Designing a minibinder against TPD1 protein homolog 1-like

An exposed β-strand poses a double chemical problem. Its backbone offers hydrogen bonds that demand a precisely aligned partner, while the nonpolar side chains around it offer an uneven surface to be shielded from water. The site on the land plant protein TPD1 protein homolog 1-like combines such a strand with loops that mix aromatic, aliphatic and small polar residues. All structures and outcomes here are computed rather than measured.

The target sequence, possibly one domain of the protein: MDGSHGIPQFVVQIVNTCLAGCAPSEIHLSCGLFASAPLVNPTLFRRIRYDDCLVNNGKPIRYGDIIRFQYANSFMYPLKLKSAKFC

The starting minibinder, 91 residues long: SYDEKLKNRIGVRILERVFDEKRGRYYWKPSTKKPPKSEDEAVDNIAKLLLKEKGVDYDKLKKKNKKKLFKLFKKAFEELGDEGIRKLLNN

Structure prediction before any mutation:
């Protein structure tokens, strides 16, 4: 009844798809002017500077594991891999 | 390039929550919404949302007061992002 007509809500899923048993770490995404009305859990995802957001506090994501969080804003923010440390 | 192949080892998916009024429940789908066109638009929007959490209607503020707040919010946002605006609102 009272739907999401107020603030749009999004779920973000970040997945390690590396088949070689690689566990990427120090993952940074290009996130533009990212902002969220509710605070996103900073250990999962935080802006460290313009267009640079740190995933999982720099810790590795094992194959098949998912970093999942929600954010709320009137805008959708494309998130693209900026850098990561692979094996 | 090798760098381009490395990008395919981390998948990112973003879905928007949508209310199905016919069935009375939420579901997730790809979004057609776009990022803000400018920093000013981004700051104006997040300031409005965070002020709403404090019970303040940003759009009903007097023009002079709104301009003063926007300048403070923009400076805070440039330094610390939305966390900067949260710190201003908690003081």

In the starting model, the binder's first strand pairs with the target backbone from Q9 to V15. A binder loop crosses target residues F75 to P78, and the binder's three helices meet the target loop running from L33 to L39. Each mutant is compared with the parent sequence, meaning the best design so far.

1. L80Q changes a leucine in the binder's second helix that only grazes target R47. The edit leaves the predicted hold on the target tighter than that of the parent sequence, and it is carried forward. Q80 is just as marginal a contact, and binder R13 loses a side-chain hydrogen bond to target Q13. A polar amide may suit this peripheral position better, but the contacts do not explain the gain.

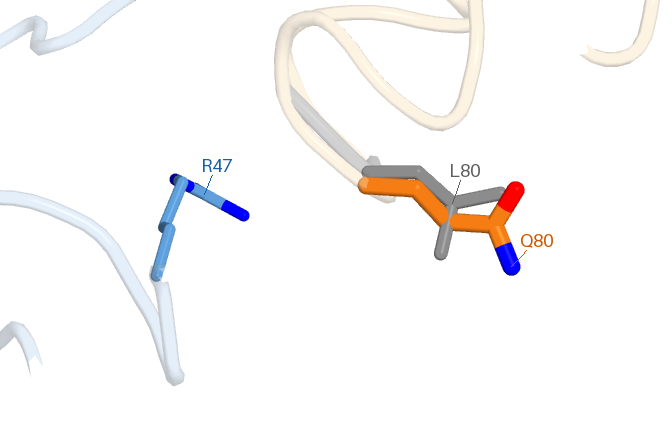
L80Q beside target R47, with the old side chain gray, the new one orange and the target blue. These views use one predicted model apiece and draw its polar contacts as dashes; the text follows the consensus of the predictions, so the two can differ.

2. S31L replaces a binder loop serine that rests against target F10 and M76. In this variant, the modelled hold is far weaker. Leucine reaches the same partners, but binder I14 loses target M76 and binder L15 loses target V11. The larger side chain probably crowds the neighboring strand, so nonpolar surroundings need not mean there is room for more bulk.

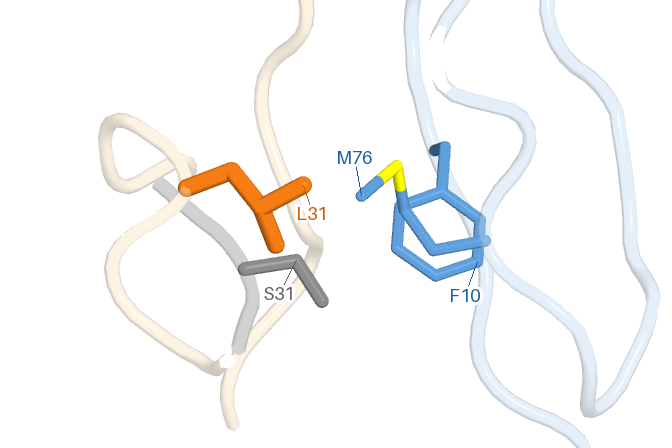
S31L with target F10 and M76.

3. R13Q alters a residue of the binder's first strand whose backbone pairs with target Q13. The mutant looks like a wash in the prediction, so arginine stays. The new glutamine keeps the pairing and adds a side-chain hydrogen bond to the same residue. That bond may merely replace one with water, yielding little net benefit.

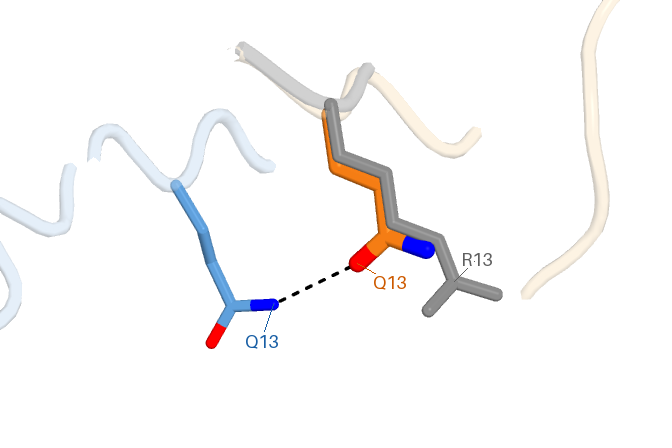
Binder edit R13Q opposite target Q13.

4. N45W replaces an asparagine in the binder's first helix that hydrogen bonds to target N73 and S74 and lies against F75. The edit leaves the computed hold looser. Tryptophan touches all three but keeps only the bond to S74. Contacts shift elsewhere: binder F77 and Q80 gain backbone hydrogen bonds to target R47, while binder I14, P36 and I46 each lose a packing partner. The ring seems to cost a polar interaction and unsettle the surrounding fit.

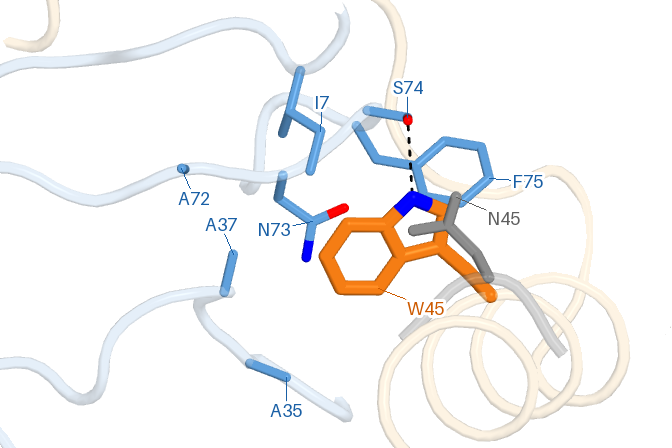
N45W among target residues including N73, S74 and F75.

5. L15Q changes a binder strand residue that meets target V11 through both backbone pairing and side-chain packing. In this variant, the predicted hold is essentially unchanged, and the edit is set aside. Glutamine gives up the packing but preserves the pairing, which suggests that the backbone matters more here.

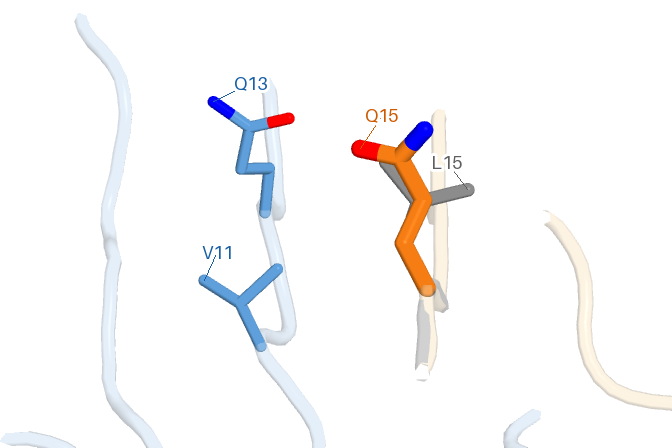
L15Q with target V11 and Q13.

6. E39L replaces a glutamate in the binder's first helix that leans on target L33. The mutant looks like an improvement in predicted binding, and E39L joins L80Q in the parent sequence. The new leucine hardly reaches L33, so direct hydrophobic packing is an unlikely cause. Binder F77, however, gains contact with target A35. Removing a charge beside this nonpolar patch may let the helices settle more favorably.

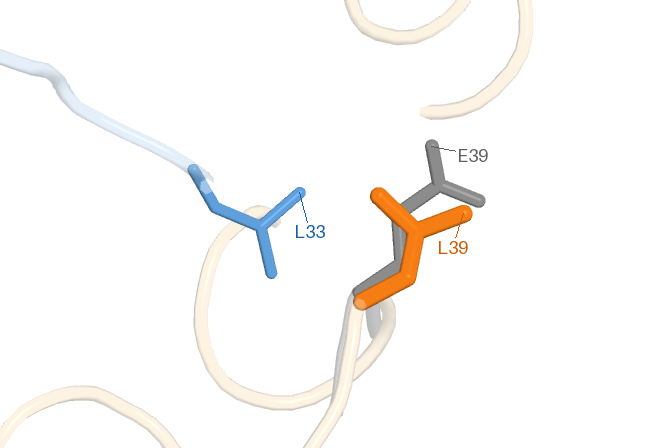
E39L beside target L33.

7. R17Q alters a binder strand residue that pairs with the backbone of target Q9 and also lies against it. The edit leaves the expected hold about as it was and is not adopted. Glutamine maintains both interactions, so the arginine's charge appears to contribute little.

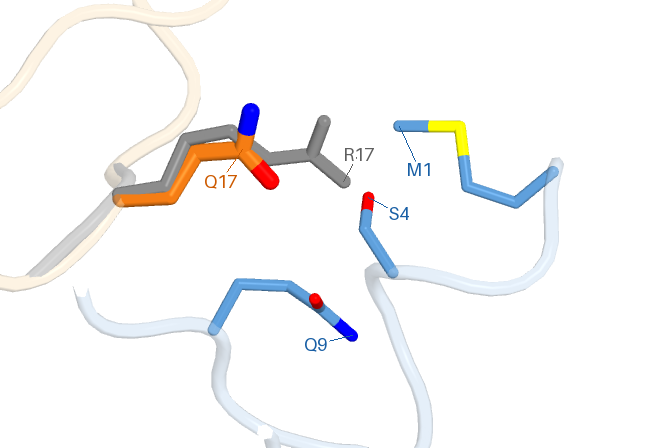
R17Q with target M1, S4 and Q9.

8. R13A cuts back the binder arginine whose backbone pairs with target Q13. In this variant, the computed hold is much the same, and the parent sequence stands. Alanine keeps the pairing, although binder L15 slips off target V11. Together with R13Q, this suggests that position 13 serves mainly through its main chain.

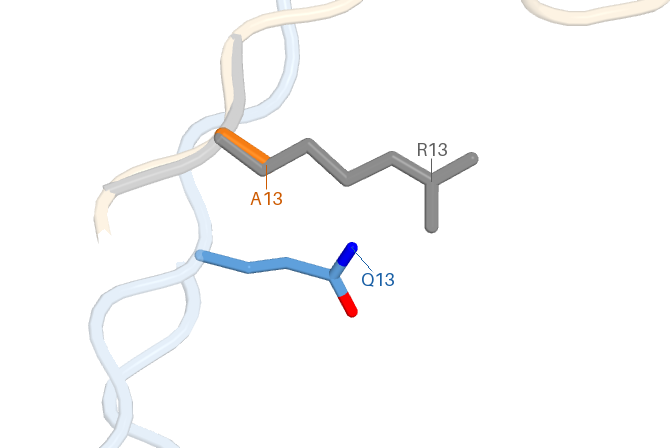
R13A opposite target Q13.

9. E79D shortens an acidic residue in the binder's second helix that only brushes target R47. The mutant looks neither better nor worse in the model and is not kept. D79 makes a backbone hydrogen bond to R47, while binder N8 loses its backbone bond to target T17 and binder R9 parts from target F86. The gain and losses may offset each other.

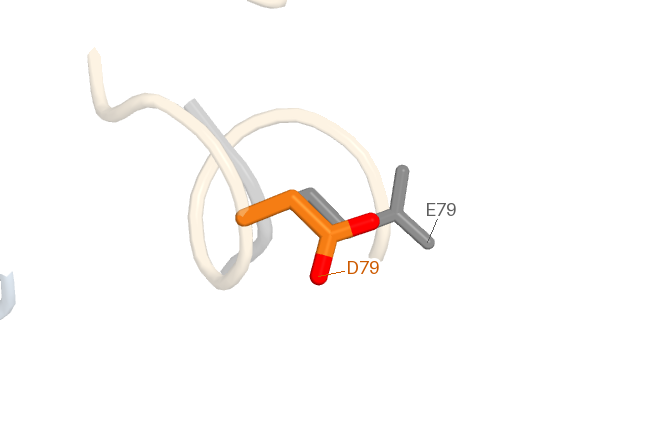
E79D, with no target residue close enough to be drawn.

10. G11Q adds a side chain where the binder strand pairs with target V15. The edit leaves the predicted hold roughly where it was, so glycine remains. Glutamine preserves the pairing and reaches target T17, while binder I14 loses target V12. There seems to be room for a side chain, with no clear reward for this one.

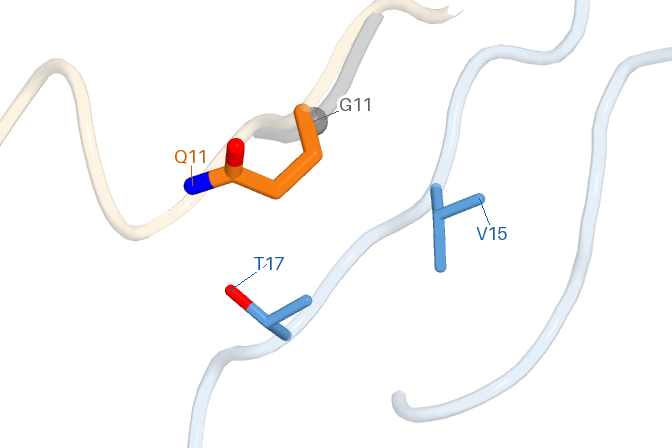
G11Q with target V15 and T17.

11. R9V replaces a binder loop arginine that makes backbone hydrogen bonds to target T17 and touches C18 and F86. In this variant, the modelled hold is effectively unchanged, and the edit is dropped. Valine retains all these contacts, though binder I10 loses target F86 and binder V12 loses target L29. A long, charged side chain is apparently dispensable here.

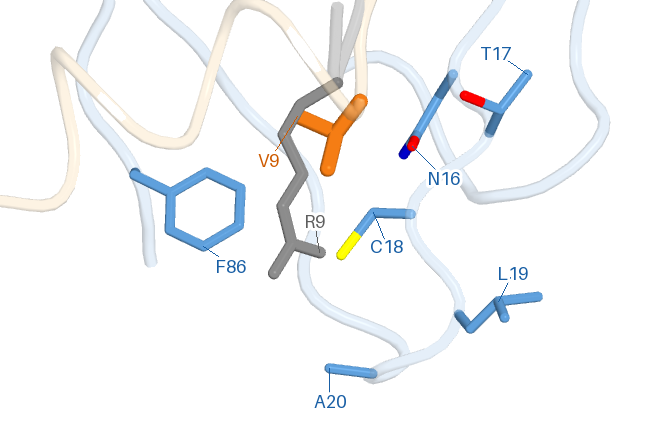
R9V among target residues including T17, C18 and F86.

12. P36F replaces a binder loop proline nestled among target L33, F75 and Y77. The mutant looks like a large step backward in predicted binding. The complex cannot be placed reliably, so no new contacts can be assigned. Proline restricts its own backbone and presents a compact nonpolar ring, and phenylalanine plausibly sacrifices both the loop shape and the close fit.

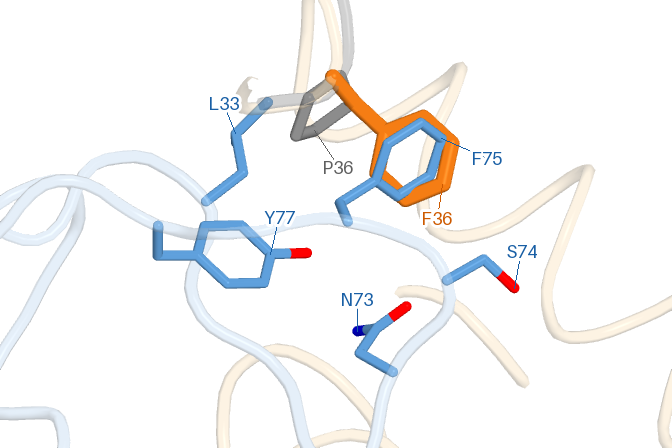
P36F laid onto the parent sequence's pose, near target L33, F75 and Y77.

13. R9I returns to the binder arginine that bonds through its backbone to target T17 and rests on C18 and F86. The edit leaves the computed hold about level and is not retained. Isoleucine keeps the backbone pairing and F86, loses the other bond to T17, and trades C18 for target P24. Binder I10 and V12 lose the same contacts as with valine. The preserved pairing may be why both substitutions are tolerated.

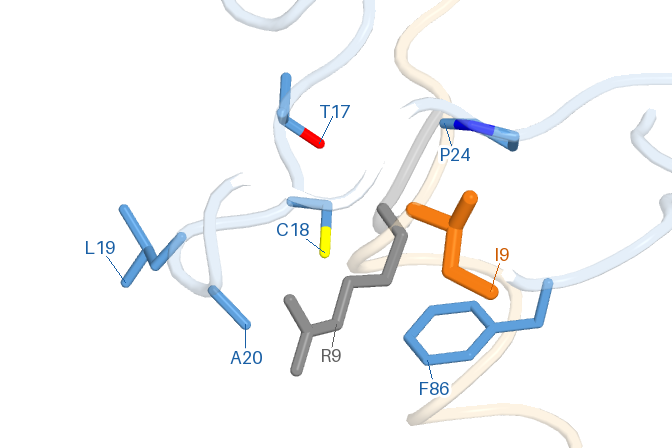
R9I among target residues including T17, C18, P24 and F86.

14. A42G removes a methyl group in the binder's first helix that sits against target L33. In this variant, the predicted hold is weaker. Glycine makes no consistent contact with the target. The cost could come from lost nonpolar packing, from glycine's tendency to destabilize helices, or from both.

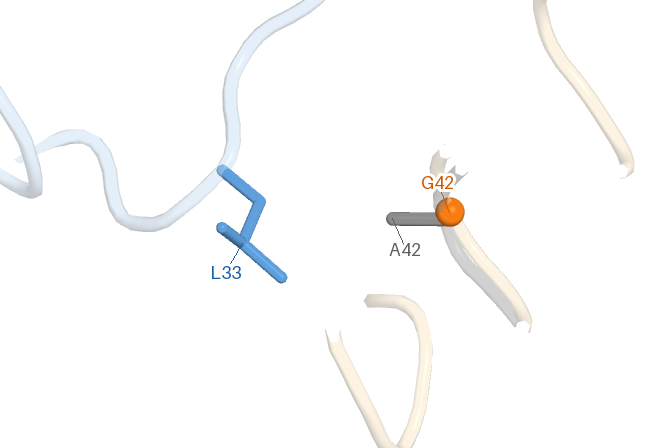
A42G beside target L33.

15. N45F replaces the binder asparagine that, in the current parent sequence, hydrogen bonds to target S74 and touches F75. The mutant looks like a major setback for modelled binding. Phenylalanine contacts N73, S74 and F75 without any hydrogen bond, and among other shifts binder L49 loses target N73. Size alone is an unlikely explanation, since the larger tryptophan costs less against its own parent sequence. Keeping the bond to S74 may be what softens that loss.

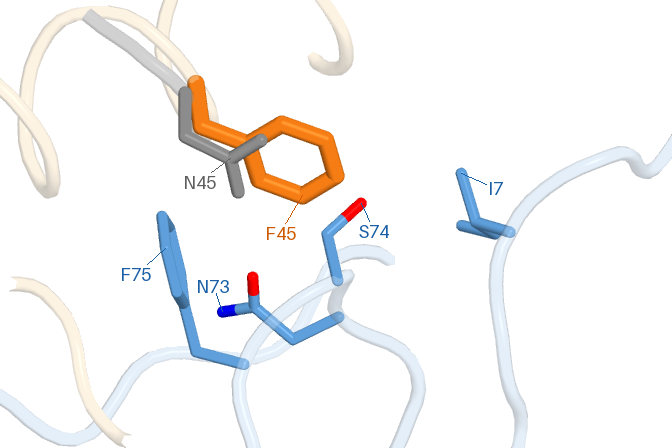
N45F with target I7, N73, S74 and F75.

16. L50M changes a leucine in the binder's first helix that contacts target A37. The edit leaves the expected hold much as it was, so leucine stays. Methionine still meets A37. The binder's helices gain contacts with target A37 and L39, while its strand and loop lose some with target F10, V11 and M76. Packing appears to be redistributed without net benefit.

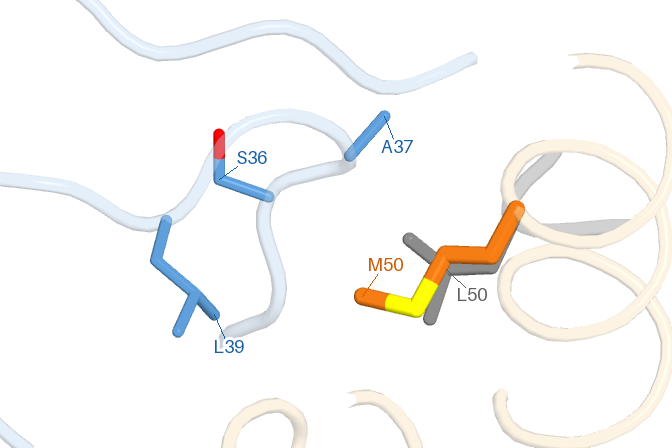
L50M with target S36, A37 and L39.

17. P36W puts tryptophan in place of the binder proline lying among target L33, F75 and Y77. In this variant, the computed hold is far weaker. Tryptophan keeps only F75. Although new contacts appear elsewhere, binder N8, L15 and K33 lose theirs with target T17, V11 and P8, respectively. As with phenylalanine, a bulky ring on a freer backbone seems unable to reproduce proline's fit.

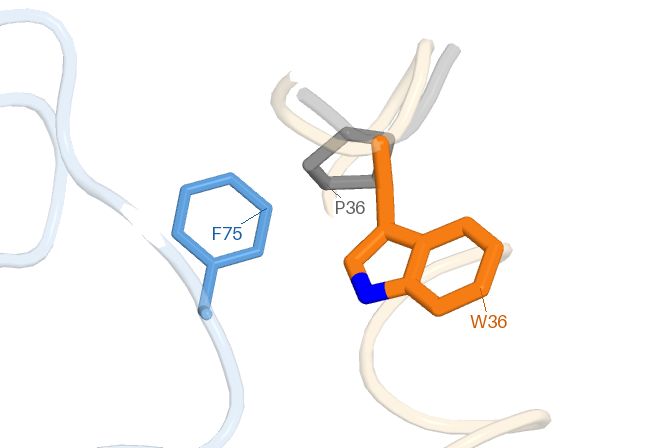
P36W near target F75, with the old binder laid onto the new pose.

The best design overall carries L80Q and E39L. It is predicted to bind better than the starting design, and its interface is modelled with confidence.

Its sequence: SYDEKLKNRIGVRILERVFDEKRGRYYWKPSTKKPPKSLDEAVDNIAKLLLKEKGVDYDKLKKKNKKKLFKLFKKAFEEQGDEGIRKLLNN

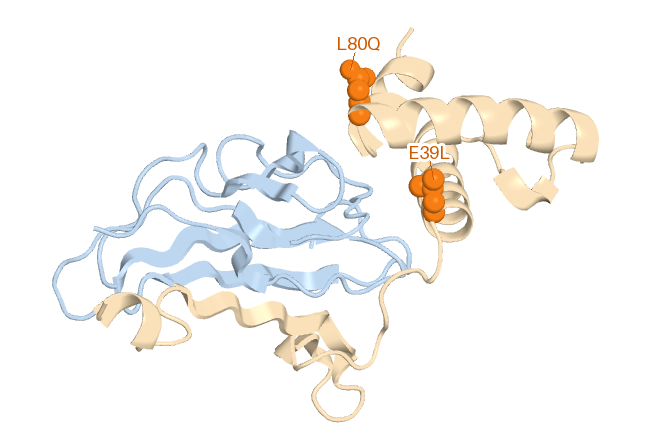
The final complex, with the target pale blue, the binder pale orange and the side chains from E39L and L80Q as orange spheres.

The predictions favor a binder that pairs its backbone along target Q9 to T17 and covers the nonpolar surfaces alongside. Binder positions 9, 11, 13, 15 and 17 supply the pairing and tolerate the side chains tried, without gaining from them. Binder I10, V12, I14 and W28 provide hydrophobic packing around the strand, while I46, L49, F77, D82 and R86 engage the target loop from L33 to L39. These positions are untested, so their importance is inferred from contacts alone.

The more selective positions lie in the binder's loop and first helix. There the predictions favor a small residue such as serine at 31, proline at 36, alanine over glycine at 42, and a compact hydrogen-bonding asparagine at 45. At the margins they prefer leucine to glutamate at 39 and glutamine to leucine at 80, for less certain reasons. They disfavor stripping the methyl group from position 42 and adding bulk at 31, 36 or 45, however inviting the target's nearby aromatic rings appear.